Nanobody variants against a Thermomonosporaceae cysteine dioxygenase

The starting design is a 118-residue nanobody that sits on a group of strands and adjoining loops of a cysteine dioxygenase from Thermomonosporaceae, touching them mainly through CDR2 and CDR3. All structures and effects on binding described here are computed predictions, not laboratory measurements.

Target sequence: MVPDLTMRGQDDPHGRTITARPPTVGQLAARVRDLAARPSDWWRRVVFDDAGPVHVPLDAPDGVRLWLTTWPPGHGATVHGQVSTLLAGELAEVAIAADGVTERPLRANRVRVHGGPQTLTNPGPAFAVSLHAA

Starting design: EVQLVESGGGLVQAGGSLRLSCAASGFTFSDDAFGWYRQAPGKQRVVVASILKNGFGAYPDSVKGRFTISRDNAKNTVYLQMNSLKPEDTAVYYCAKLSRKTGRVDHWGQGTQVTVSS

Folding the sequences together gives this model.
């Protein structure tokens, strides 16, 4: 039985051009965490509209989508990101099952990973802001 | 004593509309979430709409875009507007009070029959 050894690779002199891989969930989470820690990079881009949630795209590398969402009180929407974090205000995740509905508050500045779409609503009295990546 | 009383059911042709009402009493209405459920013959009771304390409505895909839940906290009433009705919407419709802690039904209304004919 041969032990599994970690070896440093050498550059392949005939190697293919490395194409950009889709970002991993961990890479998306790190980007969201880093951007959330720098409000000066995003706070001026938020858009507040009492009529409903607004999604604002942010600059991102190829293959990555980043956006902010603002949420008026009492409003909600389904979002399709793989990673999100709550930046300001209150949000809750809403799930419907055959026997009921759950409303689970999000914690601020916690990066969350999602396996599919999430329905979010603002249960609080002020606008909420969230950051999303896919 | 929690009471939920549905009204507005009846017979309607396919493509038609109905509005159900649920009058609630015996608790602080504005603190709770509500749902509309339906039960067709031989089937289990399933949710068709939920409305949260903040007024946000959520729906399963089967009725999304056709059904709208709303609430009037001043009248202690929950509504279900049903549009573009189909024969498969035929069922007894129940108003339900949802637990804030668990999200599960803790009280049911008596139900109102909705029949959608071809």
């Amino acid at each position: 039985m041969v032990p599994d050894l970690t070896m440093r690779g050498q550059d392949d002199p005939h190697g293919r051009t490395i194409t950009a891989r889709p970002p991993t969930v961990g890479q998306l989470a790190a980007r969201v965490r880093d951007l959330a820690a720098r409000p000066s990079d995003w706070w001026r881009r938020v858009v507040f509209d009492d009529a409903g949630p607004v999604h604002v795209p942010l600059d991102a590398p190829d293959g990555v989508r980043l956006w902010l969402t603002t949420w008026p009180p009492g409003h909600g929407a389904t979002v399709h990101g793989q990673v999100s974090t709550l930046l300001a205000g209150e949000l809750a995740e809403v799930a419907i099952a055959a026997d009921g509905v759950t409303e689970r508050p999000l914690r601020a500045n916690r990066v969350r990973v999602h396996g599919g779409p999430q329905t979010l609503t603002n249960p609080g009295p002020a606008f909420a802001v969230s950051l999303h990546a896919a | 004593e929690v009471q939920l009383v549905e009204s507005g059911g009846g017979l309607v042709q396919a493509g038609g509309s109905l509005r159900l009402s649920c009058a609630a009493s015996g608790f602080t209405f504005s603190d709770d979430a509500f749902g509309w459920y339906r039960q067709a013959p031989g089937k289990q009771r399933v949710v068709v709409a939920s409305i949260l304390k903040n007024g946000f409505g959520a729906y399963p895909d089967s009725v999304k875009g056709r059904f709208t839940i709303s609430r009037d906290n001043a009248k202690n009433t929950v509504y279900l507007q049903m549009n573009s009705l189909k024969p498969e919407d035929t069922a007894v419709y129940y108003c339900a009070k949802l637990s804030r802690k668990t999200g599960r039904v803790d009280h049911w209304g008596q139900g109102t029959q909705v029949t959608v004919s071809s």

Residues are numbered sequentially along each chain, not by an antibody scheme. In CDR2, the binder's S50, L52 and A58 rest against target V101, E103 and I96, respectively, while its F56 covers target G76, V94, T119 and T121. Binder N54 lies against target G74 and P123 and hydrogen-bonds to T121 and the backbone of N122.

In CDR3, binder L98 touches target V101, binder G103 forms a backbone hydrogen bond with the same valine, and binder R104 makes a salt bridge with target D99. From the framework, Y37 hydrogen-bonds to the backbone of target G100. Each design below adds binder mutations to the current lead, meaning the best design so far.

The first design combines L52D and F56M in CDR2 and underperforms the start by a wide margin in silico. It cannot be placed on the target reliably, so its contacts are unknown. Aspartate would bring a negative charge to where leucine meets target E103, and methionine would replace the flat ring over target V94 and T121 with a flexible chain. Either change could be responsible.

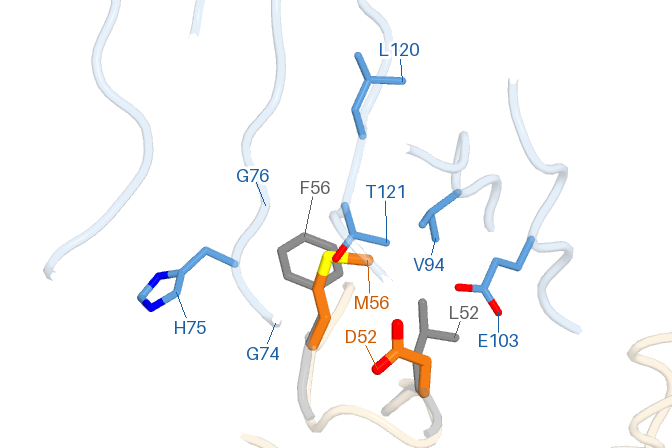
L52D and F56M laid onto the earlier pose, with old side chains gray, new ones orange and target residues, including V94, E103 and T121, blue. Only one of the repeated predictions is pictured each time, with dashes for its possible hydrogen bonds; the description keeps to bonds found in a majority of the models.

S50I, also in CDR2, outperforms the start in silico. Serine touches only target V101, whereas isoleucine reaches both V101 and I96. A branched hydrocarbon probably suits these nonpolar neighbors better than a small hydroxyl group does. Nearby, binder F56 trades its contact with target V94 for one with H75. This design becomes the current lead.

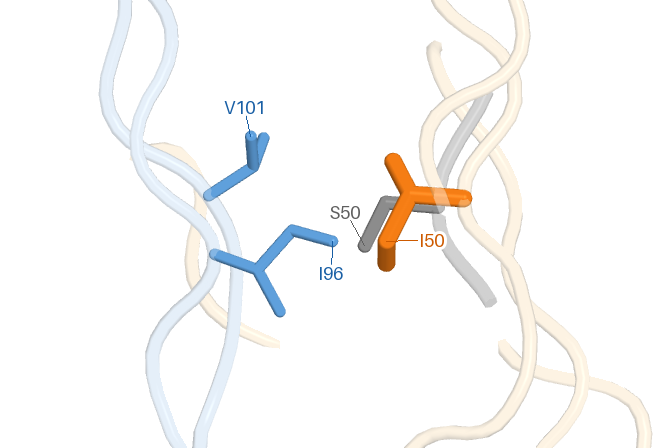
S50I beside target I96 and V101.

With V105I in CDR3, the design performs about level with the current lead in silico. Both residues make a backbone hydrogen bond with target D99, and the larger isoleucine also leans against it. Meanwhile, binder F56 loses touch with target H75. The added contact brings no clear net gain, and the lead is unchanged.

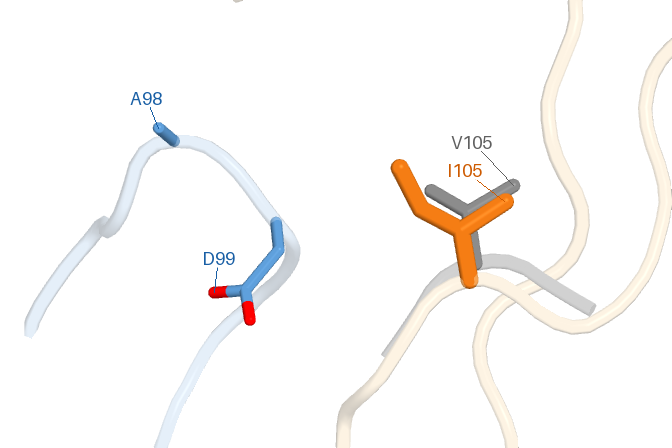
V105I next to target A98 and D99.

The CDR2 pair L52I and Y59I underperforms in silico. In the current lead, binder L52 touches target V94, V101 and E103. Isoleucine, which branches closer to the backbone, keeps V101 and E103 but misses V94. Binder position 59 only grazes target I96 with either side chain, and binder F56 loses target H75. A poorer fit at position 52 is plausible, but the effects of the two mutations cannot be separated.

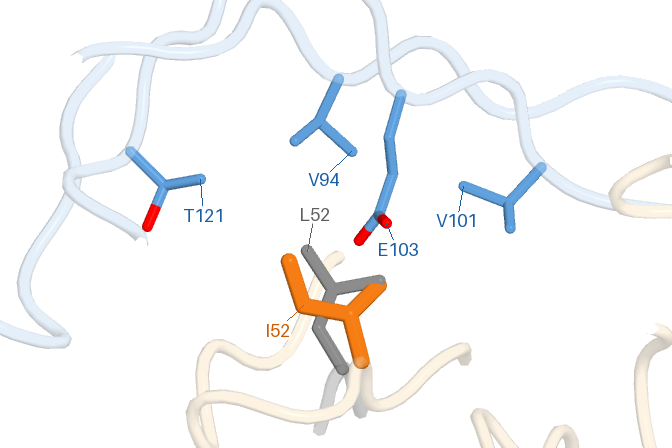
L52I among target V94, V101, E103 and T121.

G55I underperforms the current lead severely in silico. The CDR2 glycine just brushes target G74, and with isoleucine there is no dependable model of the complex. Glycine allows backbone angles that a branched residue resists, so the mutation may distort the turn between binder N54 and F56, or simply crowd the target.

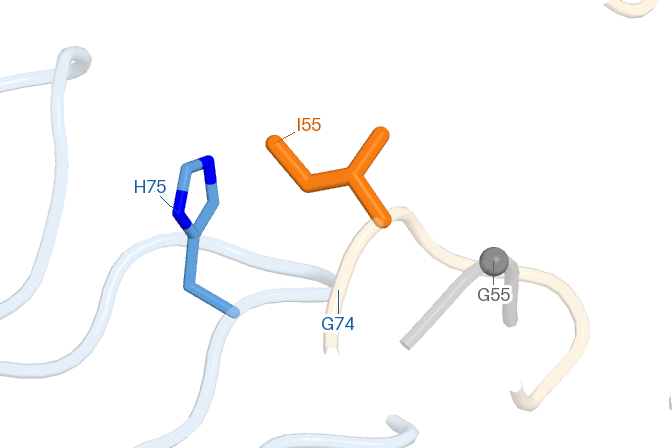
G55I near target G74 and H75.

In CDR3, G103V underperforms the current lead in silico. Valine makes side-chain contact with target V101 and E103, but the glycine's backbone hydrogen bond to V101 is gone and the nanobody sits differently. A side chain here probably keeps the two backbones from pairing closely.

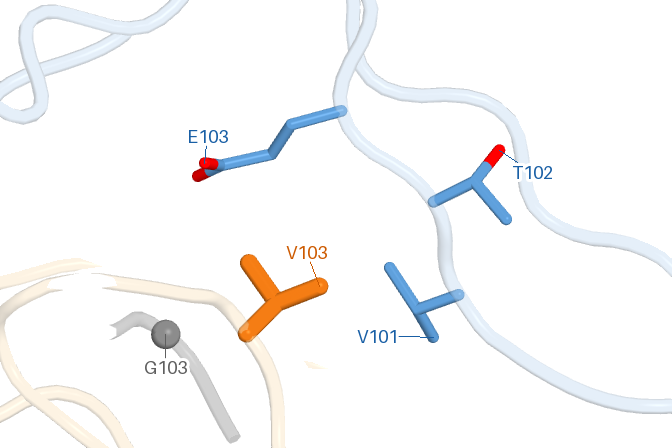
G103V with target V101, T102 and E103, the old binder laid onto the new pose.

The design carrying L52K underperforms heavily in silico. Leucine lies against target V94, V101 and E103, while the lysine variant has no trustworthy placement. Although lysine could in principle pair with the glutamate, the result suggests that nonpolar contact with the valines matters more.

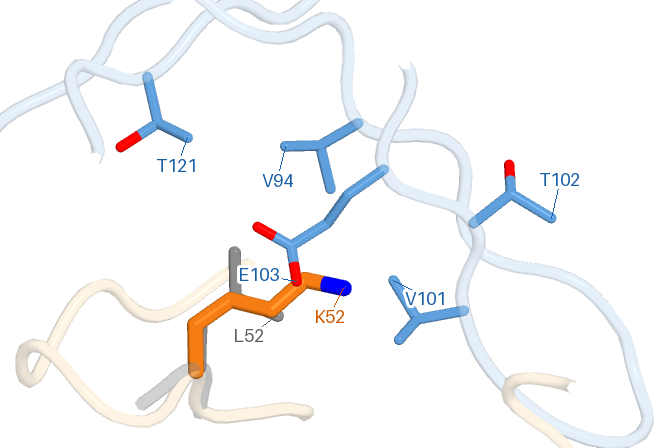
L52K laid onto the earlier pose, near target V94, V101 and E103.

Together, F34M in CDR1 and V105I in CDR3 outperform the current lead in silico. Binder I105 again keeps the backbone bond to target D99 and adds side-chain contact, while binder V47 and A58 ease away from target I96. Neither residue at binder position 34 touches the target consistently. Because V105I alone makes little difference, F34M appears to contribute, by itself or in combination, but the contacts do not explain how. Both mutations join S50I in the current lead.

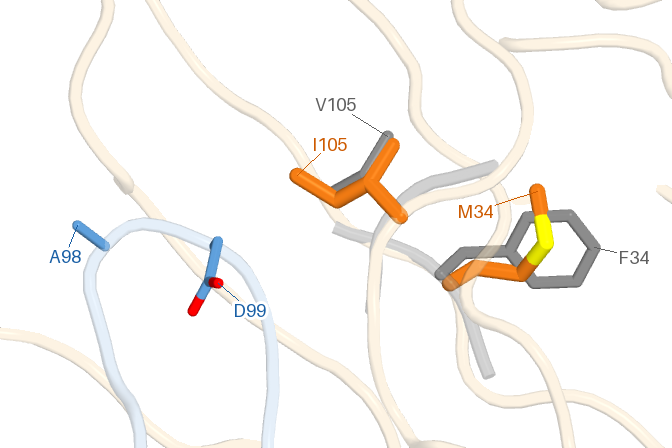
F34M and V105I, shown with target A98 and D99.

A design with N54H and R104K underperforms this new lead in silico. Histidine stays against target G74 and P123, but exchanges the asparagine's hydrogen bonds to T121 and N122 for one to the P123 backbone. Lysine preserves the salt bridge with target D99. Elsewhere, binder L52 loses target V94, binder Y37 regains its bond to target G100, and binder V47 and A58 return to target I96. The lost asparagine bonds are a likely cost, though neither mutation is tested alone.

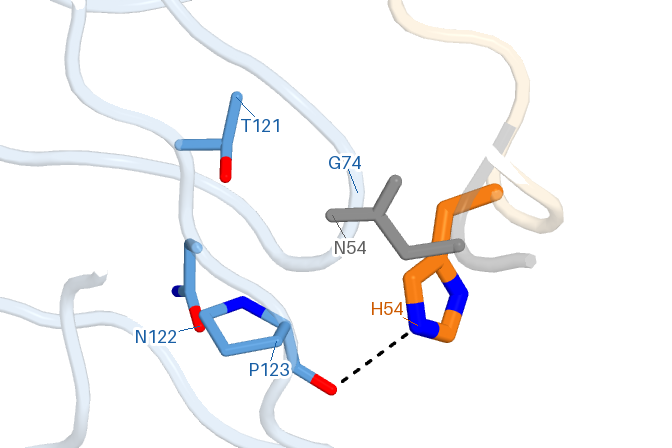
N54H beside target G74, T121, N122 and P123.

Pairing L98E with G103M in CDR3 gives a design that greatly underperforms in silico. In the current lead, binder L98 rests on target G100 and V101, and binder G103 pairs with the V101 backbone. No convincing complex emerges for the variant. A charge against that nonpolar surface and a bulky residue at the backbone pairing could each be harmful.

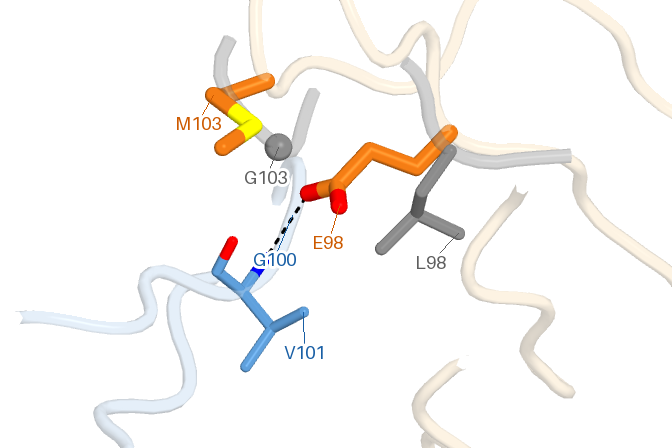
L98E and G103M with target G100 and V101.

G103L on its own also underperforms the current lead by a large margin in silico. The nanobody shifts to a different pose, where leucine touches target V94, V101 and E103 and its backbone hydrogen-bonds to E103. As with valine, the glycine's bond to target V101 disappears, and the new contacts apparently do not make up for the original arrangement.

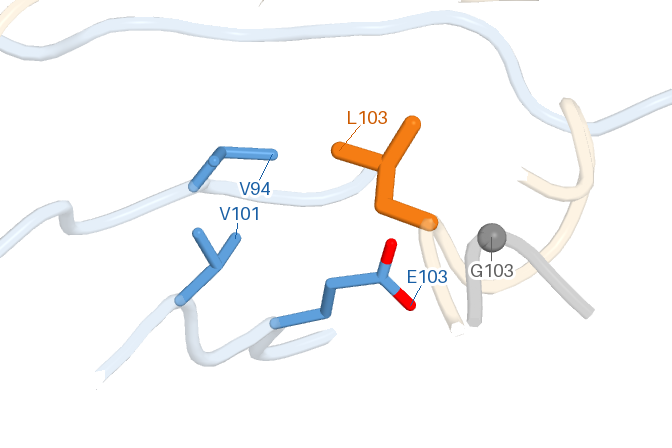
G103L with target V94, V101 and E103, the old binder laid onto the new pose.

N54S combined with F56W sharply underperforms in silico. The variant's position on the target is too uncertain to read contacts from. Serine may be too short to reproduce the asparagine's bonds to target T121 and N122, and tryptophan may be too large for the phenylalanine's place over target G76, T119 and T121. The share due to each is unknown.

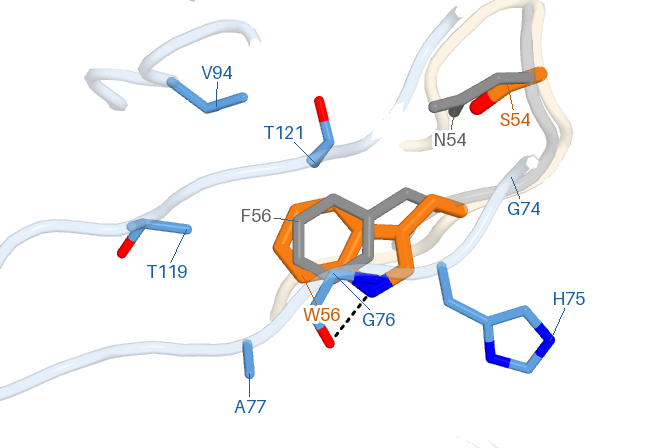
N54S and F56W near target G74, G76, T119, T121 and their neighbors.

The single mutation N54Y underperforms the current lead in silico. Tyrosine retains only the contact with target P123, giving up G74 and the hydrogen bonds to T121 and N122. Binder L52 also loses target V94. Taken with the histidine and serine designs, this suggests that the site favors both the length and the amide group of asparagine.

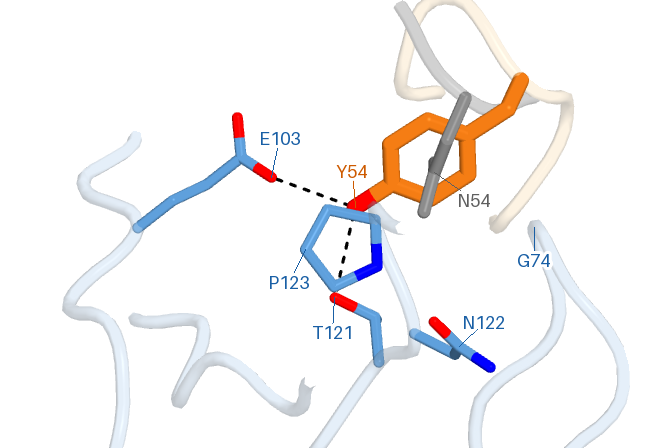
N54Y with target G74, T121, N122 and P123.

A58L in CDR2 outperforms the current lead in silico. Alanine hardly reaches target I96, while leucine settles against both I96 and V94, probably filling out the cover over this hydrophobic strand. Around it, binder V47, F56 and R104 gain contact with target I96, V94 and D99, respectively. Binder I50 gives up target I96, and binder L52 gives up target E103. The mutation is carried into the current lead.

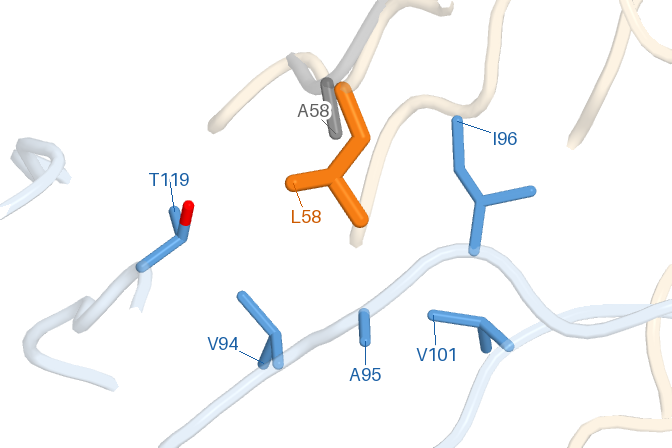
A58L among target V94, A95, I96, V101 and T119.

Y59M roughly matches the current lead in silico and is not kept. Tyrosine and methionine both merely skim target I96, which suggests that this CDR2 side chain contributes little to the interface.

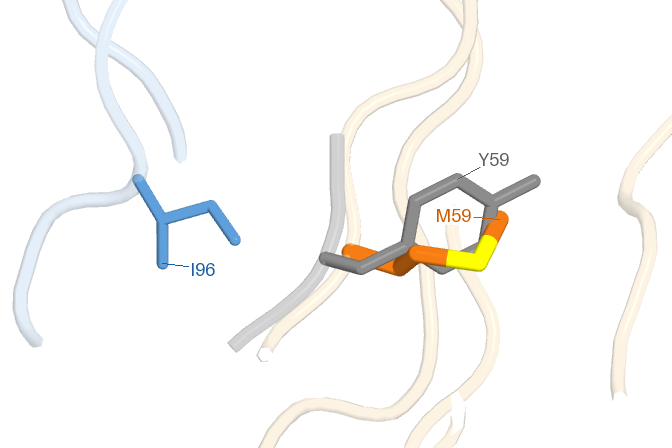
Y59M beside target I96.

The best design overall carries F34M, S50I, A58L and V105I. It far outperforms the start in silico, and its interface is predicted with confidence.

Final design: EVQLVESGGGLVQAGGSLRLSCAASGFTFSDDAMGWYRQAPGKQRVVVAIILKNGFGLYPDSVKGRFTISRDNAKNTVYLQMNSLKPEDTAVYYCAKLSRKTGRIDHWGQGTQVTVSS

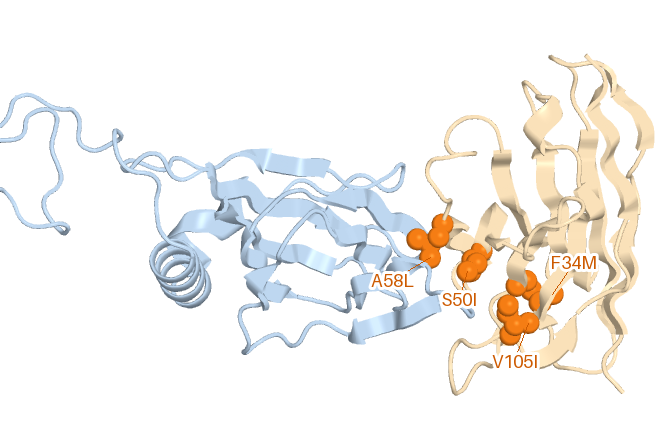
The whole final complex, with the target pale blue, the binder pale orange and the side chains that differ from the start as orange spheres.

The predictions favor a binder that covers target V94, I96 and V101 with nonpolar side chains: isoleucine at binder position 50 and leucine at 52, 58 and 98, supported by framework V47. Binder F56 extends that cover toward target H75, G76, T119 and T121. Enlarging the small residues at binder positions 50 and 58 improves predicted binding in each case, whereas M34 and I105 are supported only as a pair. Binder F56 and L98 are changed only alongside other residues, so their individual importance is less certain.

Around this patch, the predictions favor specific polar contacts: binder N54 bonding to target T121 and N122, binder G103 pairing with the backbone of target V101, and binder R104 and I105 meeting target D99. They argue against a charge at binder position 52, an aromatic ring at 54, and bulky replacements for the glycines at 55 and 103, even where the larger side chain makes new contacts.